The target was a methyltransferase domain-containing protein: MTLAVRDDRLAELMDDPDCDPDALRATLRRFGTVNRLVSGWGVVYRTRLRPHLRALGRPAHVLDIGSGGGDLVARLAAAARHDGLEVTWTGIDPDPRAHEVATARGPIATASFRRSDAATLVAEGRTYDAVLSNHVLHHLGDDLPAFAEESLTLSRGIVLHSDIARSRLAYGLYAVGITPFERGTFLRTDGLRSIRRSYTRAELAAALEDSSRGAWTVQMPVPFRLVAVGRGRA

The starting binder was a nanobody, numbered sequentially along the chain: QVQLVESGGGLVQPGGSLRLSCAASRSLDPGYKMGWYRQAPGKERESVASHYGLGATYYADSVKGRFTISRDNAKNTVYLQMNSLKPEDTAVYYCTTKYYYSAPRSWGQGTQVTVSS

Modelled complex:
């Protein structure tokens, strides 16, 4: 196995519609804990999302594309409320199993989850003050250009796509560090496969420039994480 | 693993019509994106049309207004109705499916469409 080249042909176990439903639900429920430890969204929120929302000076509506079990929406909704921001959140995911987990979380007063995708929201003419995704980019393959354009079309403000940066060190650290959280879930196998499928900073920057010249800046806000920052066109 | 079988390709005169069909080997959740790519000799593969399953469709600019994608979930089949065909539409057409935010994409073996007088 080598990490020199992106392996975009790997399937994740949770992507199988026939996978163990108990393992899938456990995986989606534990994403919140894993993401707090490894995603760097605390930094991204404080340095990119929060300043943008404050500058609006009005109630805001934020979209999370590929929201899964809703862990990021729940975390950011709590953070924004703590910071005194009036924000409504929408999470979308086309996977009915992810939607079931998200809705089973119980109500979040300022958030809703819809079984949908970005292309559908574009077709409906919807727009949002900010558009986010987490762990979606490495799944897209040939769909990356269309997804990038959809996300820019949906945003009146910023677009923030976060994912893992591919590296041998990230792979090794994840393989060891996930052990206490992995029982009964897909977190170890699919997390390691996600790293193998992920972009480097240079690869992602090149792919986004080819599709939308000048629209994106790719940063590494914390070790092993990429964020693509885009300027919305809505 | 989903297997995709295309049919409906062939030779047609400019201005003519063809209907491509692509059957999936198993029932697919509506969240699966199904669609068509094409590849002409010496050119890169390009997206033609997609049906996102949850309501949205996509068409390349070169085919808008001439091609229509539709989906029959009961038959696990996606169709591409190609009208007003031009010589530039000559290519191998590949059916594809993907759970939109998931990899890998599954591909059919392709069906040849030739538009020539």
């Amino acid at each position: 196995m080598t990490l020199a080249v992106r392996d975009d042909r790997l399937a994740e176990l949770m992507d199988d519609p026939d996978c163990d439903p108990d393992a899938l639900r456990a995986t989606l429920r534990r994403f919140g804990t894993v993401n707090r430890l490894v995603s760097g969204w605390g930094v991204v929120y404080r340095t990119r999302l929060r300043p943008h929302l404050r500058a609006l000076g009005r109630p805001a509506h934020v979209l999370d594309i590929g929201s899964g079990g809703g862990d990021l929406v729940a975390r950011l909704a709590a953070a924004a409320r703590h910071d005194g921001l009036e924000v409504t959140w929408t999470g979308i995911d086309p996977d009915p199993r992810a939607h079931e987990v998200a809705t089973a979380r119980g109500p979040i007063a300022t958030a809703s989850f819809r079984r949908s995708d970005a292309a559908t929201l574009v077709a409906e003419g919807r727009t949002y003050d900010a558009v986010l995704s987490n762990h979606v980019l490495h799944h897209l393959g040939d769909d990356l250009p269309a997804f990038a354009e959809e996300s820019l079309t949906l945003s009146r403000g910023i677009v923030l796509h976060s994912d893992i940066a591919r590296s041998r060190l990230a792979y090794g650290l994840y393989a060891v560090g996930i052990t206490p959280f992995e029982r009964g879930t897909f977190l170890r196998t699919d997390g390691l496969r996600s790293i193998r499928r992920s972009y480097t900073r240079a690869e992602l920057a090149a792919a986004l420039e080819d599709s939308s010249r000048g629209a994106w800046t790719v940063q590494m806000p914390v070790p092993f994480r990429l964020v693509a920052v885009g300027r919305g066109r809505a | 693993q989903v297997q995709l079988v295309e049919s409906g390709g062939g030779l047609v005169q400019p201005g003519g019509s063809l209907r491509l069909s692509c059957a999936a080997s198993r029932s697919l959740d509506p969240g699966y994106k199904m669609g068509w790519y094409r590849q002409a000799p010496g050119k890169e593969r390009e997206s033609v049309a997609s049906h996102y399953g949850l309501g949205a469709t996509y068409y390349a600019d070169s085919v808008k207004g001439r091609f229509t994608i539709s989906r029959d979930n009961a038959k696990n089949t996606v169709y591409l109705q190609m009208n007003s065909l031009k010589p530039e539409d000559t290519a191998v057409y590949y059916c594809t499916t993907k759970y939109y935010y998931s990899a890998p994409r599954s591909w059919g073996q392709g069906t040849q469409v030739t538009v020539s007088s």

All structures and binding outcomes described here were computed predictions, and none was measured in an experiment.

## Round 1: positions 52, 99 and 102

The binder received p.Tyr52Gln, p.Tyr99Asp and p.Ser102Gly. Tyr52, in CDR2, had rested against target Ala119. In CDR3, Tyr99 had lain against target Asp95, and Ser102 had hydrogen-bonded to target Asp15.

The predicted verdict was a probably neutral change, and the starting design remained the parent sequence, the best design so far. Gln52 and Gly102 only grazed the target, while Asp99 sat near the like-charged target Asp15. New contacts elsewhere, including a backbone hydrogen bond from binder Leu54 to target Thr120, may have offset the losses.

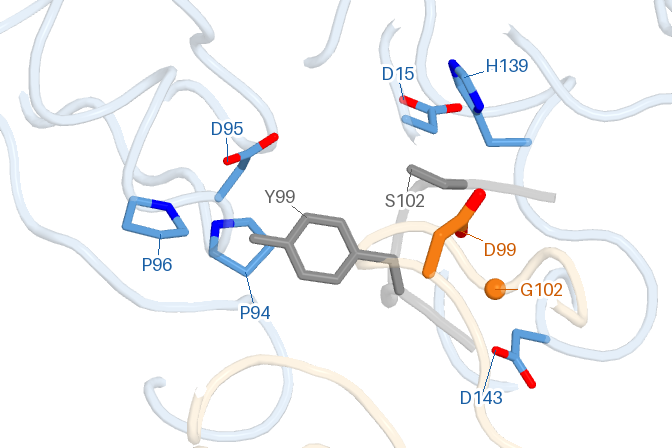
Mutations p.Tyr99Asp and p.Ser102Gly, with old side chains gray, new ones orange and target residues, including Asp15 and Asp95, blue. Throughout, dashed lines are the polar contacts of just the one model drawn; some don't hold up in repeat predictions, and the text doesn't count them.

## Round 2: positions 52 and 101

This round paired p.Tyr52Val with p.Tyr101Val. Binder Tyr52 had touched target Ala119. Tyr101, in CDR3, had nestled among target Ile65, Gly66, Pro94, Asp117, Val136 and Phe147, hydrogen-bonding to the backbone of Ala118.

Due to these mutations, the predicted interaction was undermined. The variant could not be placed reliably on the target. Valine was probably too short to fill the largely nonpolar pocket around Tyr101, although position 52 may have contributed.

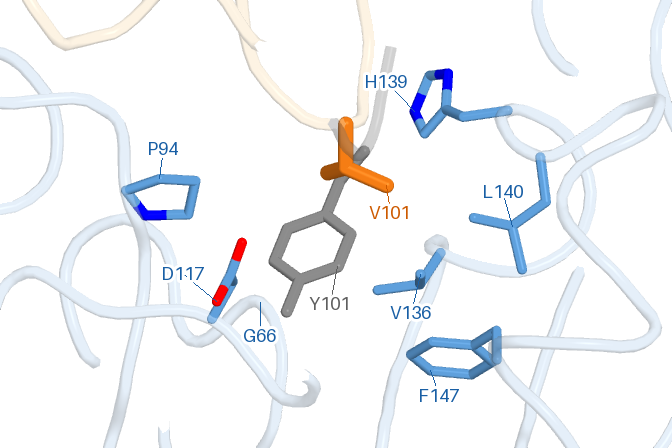
Mutation p.Tyr101Val among target Pro94, Val136 and Phe147.

## Round 3: positions 100, 101 and 103

CDR3 received p.Tyr100Arg, p.Tyr101Phe and p.Ala103Asn. Binder Tyr100 had contacted target Phe147 and hydrogen-bonded to Glu150. Binder Tyr101 had filled its pocket, and Ala103 had brushed target Asp15, His139 and Arg197.

When these were introduced, the modelled complex was weaker, and its geometry was uncertain. Phenylalanine's lack of a hydroxyl may have cost the bond to target Ala118, but that mutation was not tested alone.

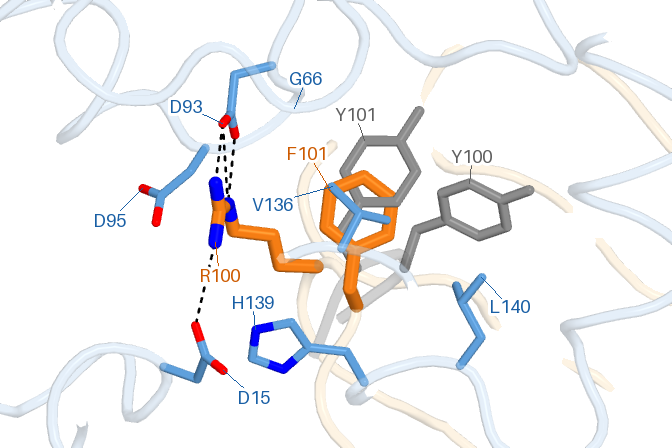
Mutations p.Tyr101Phe and p.Tyr100Arg near target Asp15, Asp95 and Val136.

## Round 4: positions 98, 99 and 105

The binder was changed by p.Lys98Phe, p.Tyr99Asn and p.Arg105Tyr. Lys98 had hydrogen-bonded to the backbone of target His139 and Leu140, Tyr99 had touched target Asp95, and Arg105 had formed a salt bridge with target Asp143.

The outcome for predicted binding was a decline. No dependable structure emerged, but removing two positive charges facing an acidic surface was a plausible cause.

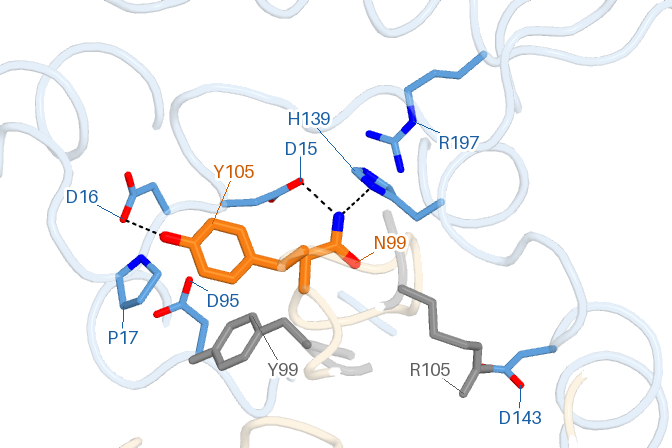
Mutations p.Tyr99Asn and p.Arg105Tyr near target Asp95 and Asp143.

## Round 5: positions 53, 54 and 103

Next came p.Gly53Ala, p.Leu54Gly and p.Ala103Gly. In CDR2, Gly53 had made no lasting contact and Leu54 had leaned on target Pro94 and Ser116. Binder Ala103 had only skimmed the surface.

Seemingly, this variant's predicted affinity was higher than that of the parent sequence, which it replaced. Ala53 and Gly54 both made backbone hydrogen bonds to target Asp117, while Gly103 kept the same faint contacts. Moving the flexible glycine along the loop may have helped the backbone approach Asp117.

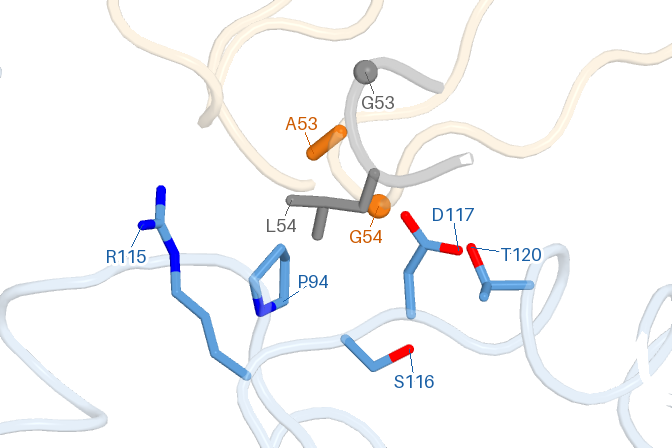
Mutations p.Leu54Gly and p.Gly53Ala beside target Pro94, Ser116 and Asp117.

## Round 6: positions 30, 31 and 98

The mutations were p.Pro30Asp, p.Gly31Ala and p.Lys98Arg. In CDR1, Pro30 had grazed target Arg115, and Gly31 had grazed target Pro94 and Arg115. Binder Lys98 had hydrogen-bonded to the backbone of target His139.

The prediction marked this as probably a far better binder, and it became the parent sequence. Asp30 formed a salt bridge with target Arg115, while Ala31 made no stable contact. Arg98 bonded to the backbone of target His139 and Leu140, lay against Leu140 and paired with Asp143, as its broad, charged guanidinium group allowed. Binder Tyr32 gained contacts with target Pro94 and Asp117, although binder Ala53 lost its hydrogen bond. The two new salt bridges probably helped, but their shares could not be separated.

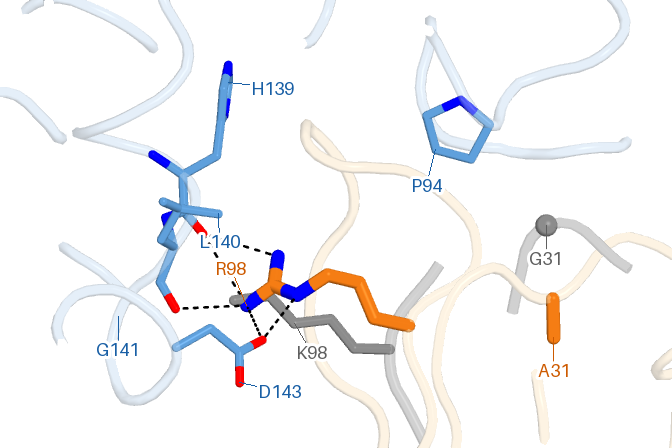
Mutations p.Lys98Arg and p.Gly31Ala with target Pro94, His139, Leu140 and Asp143.

## Round 7: positions 32 and 100

This round combined p.Tyr32Pro and p.Tyr100Arg. Binder Tyr32 had rested on target Pro94 and Asp117, and Tyr100 by now lay against target Asp15, Asp95 and Arg97.

Due to the pair, the computed interaction was severely undermined, leaving no trustworthy arrangement to inspect. Losing two aromatic surfaces could have explained this, and proline may also have distorted CDR1.

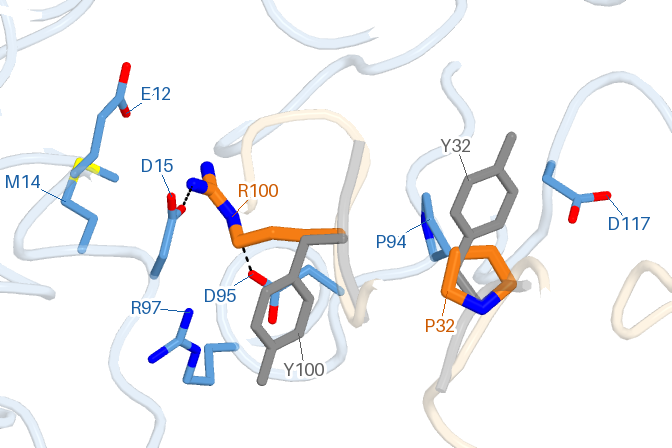
Mutations p.Tyr100Arg and p.Tyr32Pro near target Pro94, Asp95, Arg97 and Asp117.

## Round 8: serine at 52, arginine at 100

Here p.Tyr52Ser accompanied p.Tyr100Arg. Binder Tyr52 had covered target Asp117 and Ala119, and Tyr100 had covered target Asp15, Asp95 and Arg97.

When both were introduced, the predicted complex was far weaker. Arg100 formed salt bridges with target Glu12 and Asp15 but approached the positive Arg97. Ser52 scarcely reached target Ala119, and binder Ser102 lost its bond to target Asp15. Repulsion and lost contacts apparently outweighed the new charge pairs.

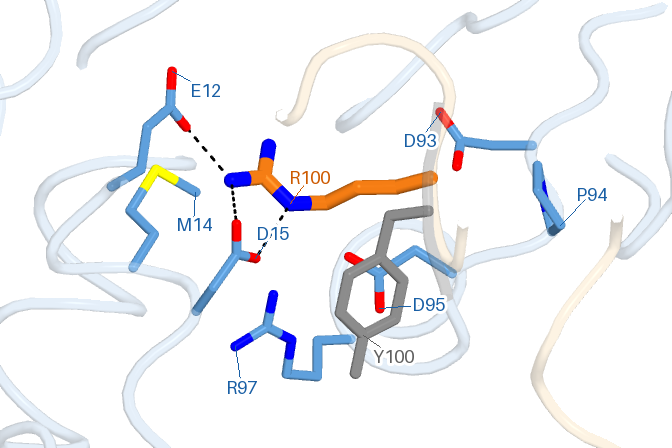
Mutation p.Tyr100Arg among target Glu12, Asp15 and Arg97.

## Round 9: positions 32, 98 and 102

Three changes were made to the binder: p.Tyr32Leu, p.Arg98Ser and p.Ser102Tyr. Tyr32 had contacted target Pro94 and Asp117, Arg98 had engaged target His139, Leu140 and Asp143, and Ser102 had hydrogen-bonded to target Asp15 and His139.

The result for modelled binding was a steep decline, with the new contacts unresolved. Serine probably could not replace arginine's reach and charge, and tyrosine may have crowded position 102.

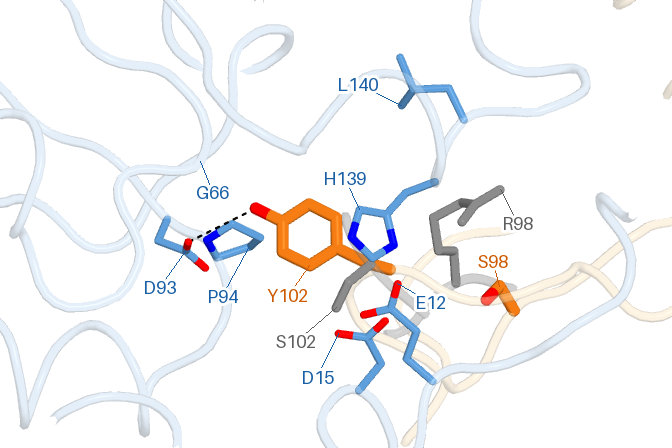
Mutations p.Ser102Tyr and p.Arg98Ser near target Asp15, His139 and Leu140.

## Round 10: positions 26, 56 and 100

Each loop received one mutation: p.Arg26Asn, p.Ala56Asp and p.Tyr100Trp. Binder Arg26 had touched target Pro17, Ala56 had touched target Ala119, and Tyr100 had met target Asp15, Asp95 and Arg97.

The variant's expected affinity seemed far lower than that of the parent sequence, and its placement was uncertain. A charge beside the nonpolar Ala119 or a larger ring at position 100 may have fitted poorly.

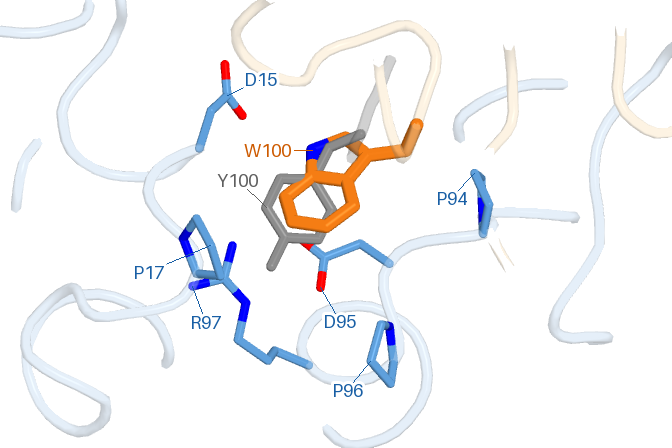
Mutation p.Tyr100Trp beside target Asp15, Asp95 and Arg97.

## Round 11: positions 54 and 100

The binder took p.Gly54Asp and p.Tyr100Phe. Gly54 had lightly touched target Asp117 and Thr120, while Tyr100 had rested on target Asp15, Asp95 and Arg97.

The computed verdict was probably a far worse binder, with no reliable binding geometry. Aspartate may have repelled target Asp117 or restricted a turn that needed glycine, and the missing hydroxyl at position 100 may also have mattered.

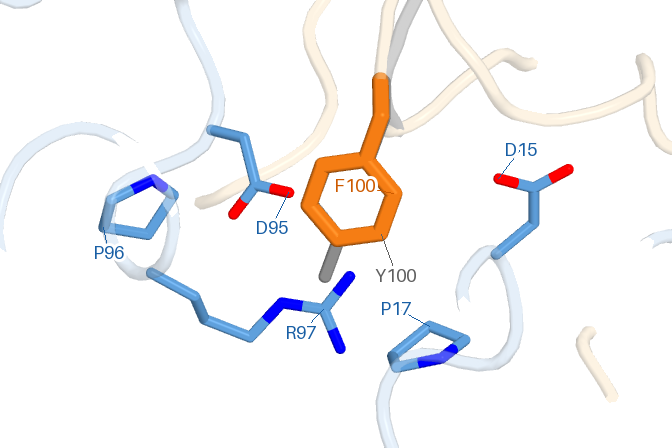
Mutation p.Tyr100Phe near target Asp15, Asp95 and Arg97.

## Round 12: positions 57 and 58

CDR2 received p.Thr57Ile and p.Tyr58Thr. Neither original residue had made a persistent contact with the target.

Due to these mutations, the predicted interaction was reinforced, and the variant became the parent sequence. Neither new residue made steady contact either, so the contacts did not explain the gain.

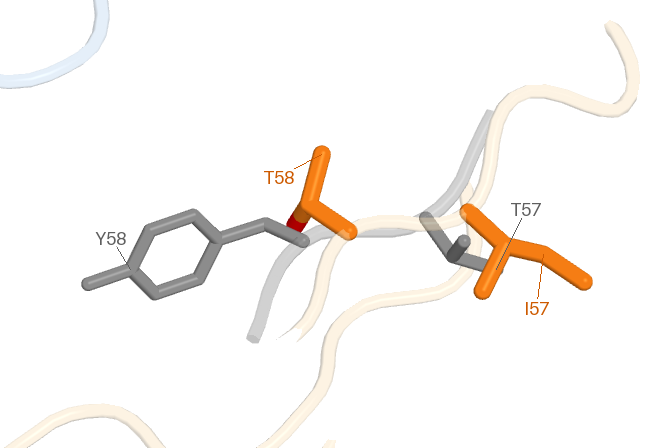
Mutations p.Thr57Ile and p.Tyr58Thr, with no target residue near enough to draw.

## Round 13: asparagine at 52, tryptophan at 100

This round joined p.Tyr52Asn to p.Tyr100Trp. Binder Tyr52 had lain on target Asp117 and Ala119, and Tyr100 on target Asp95 and Arg97.

When the pair was introduced, the modelled complex was much weaker. Asn52 hydrogen-bonded to target Asp117 but gave up the ring's packing. Trp100 kept tyrosine's partners and added a hydrogen bond to target Asp15. However, packing was lost between binder Arg98 and target Leu140, and between binder Pro104 and target Asp15, suggesting that the bulkier ring had shifted CDR3.

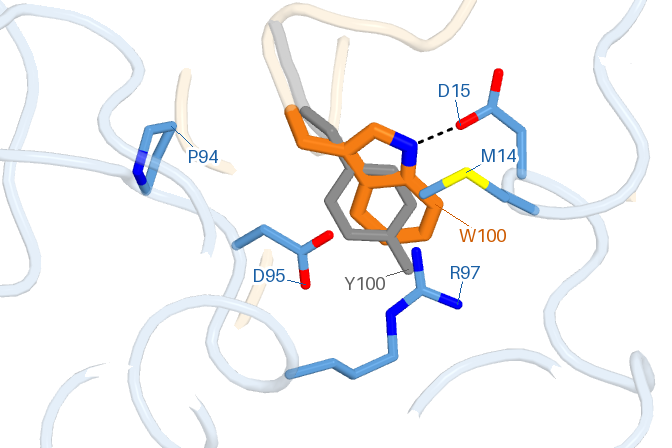
Mutation p.Tyr100Trp with target Asp15, Asp95 and Arg97.

## Round 14: positions 52, 55 and 100

The binder was altered by p.Tyr52His, p.Gly55Glu and p.Tyr100Phe. Tyr52 had contacted target Asp117 and Ala119, Gly55 had brushed target Thr120, and Tyr100 had contacted target Asp95 and Arg97.

The outcome for predicted binding was a decline. His52 kept both partners and hydrogen-bonded to target Asp117, Glu55 merely brushed target Thr120, and Phe100 added a contact with target Asp15. These contacts offered no clear reason for the loss.

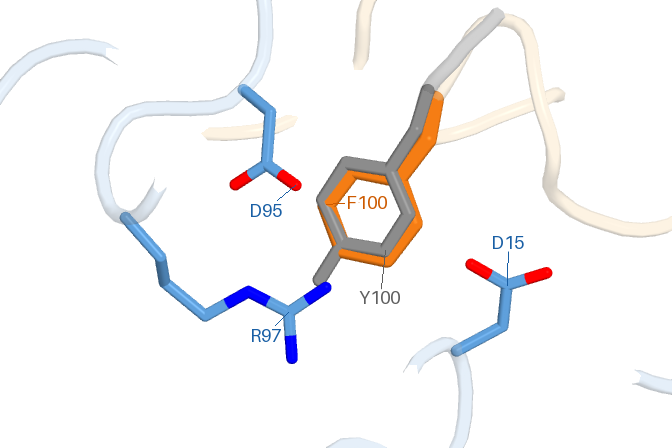
Mutation p.Tyr100Phe against target Asp15, Asp95 and Arg97.

## What the predictions favored

The best design came from round 12 and also carried the mutations of rounds 5 and 6. It was predicted to bind far better than the start, with moderate confidence in its interface.

Its sequence was: QVQLVESGGGLVQPGGSLRLSCAASRSLDDAYKMGWYRQAPGKERESVASHYAGGAITYADSVKGRFTISRDNAKNTVYLQMNSLKPEDTAVYYCTTRYYYSGPRSWGQGTQVTVSS

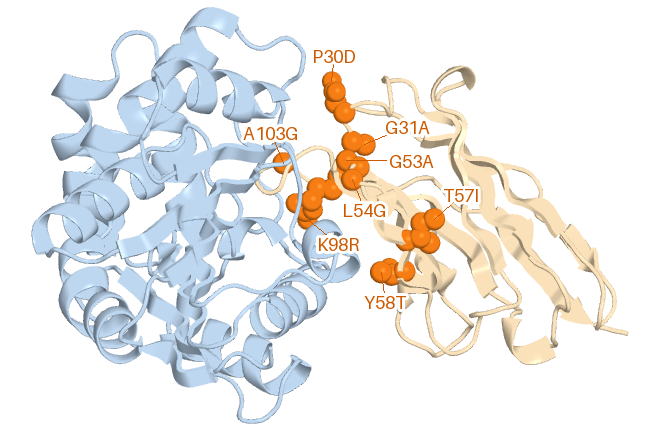
The final complex, with the target pale blue, the binder pale orange and side chains differing from the start as orange spheres.

The predictions favored complementary charges: binder Lys33, Arg98 and Arg105 around target Asp143, and binder Asp30 opposite target Arg115. They also favored binder tyrosines, with Tyr101 in the pocket by target Val136 and Phe147, Tyr100 on target Asp95 and Arg97, and Tyr32 and Tyr52 against target Asp117. Small residues appeared to suit binder positions 54, 56 and 102.

The changes to avoid were removing CDR3's positive charges and replacing Tyr100 or Tyr101. Every such variant had weaker predicted binding, even when it gained hydrogen bonds or salt bridges. Because mutations always came in groups, each preference for a single position remained an inference.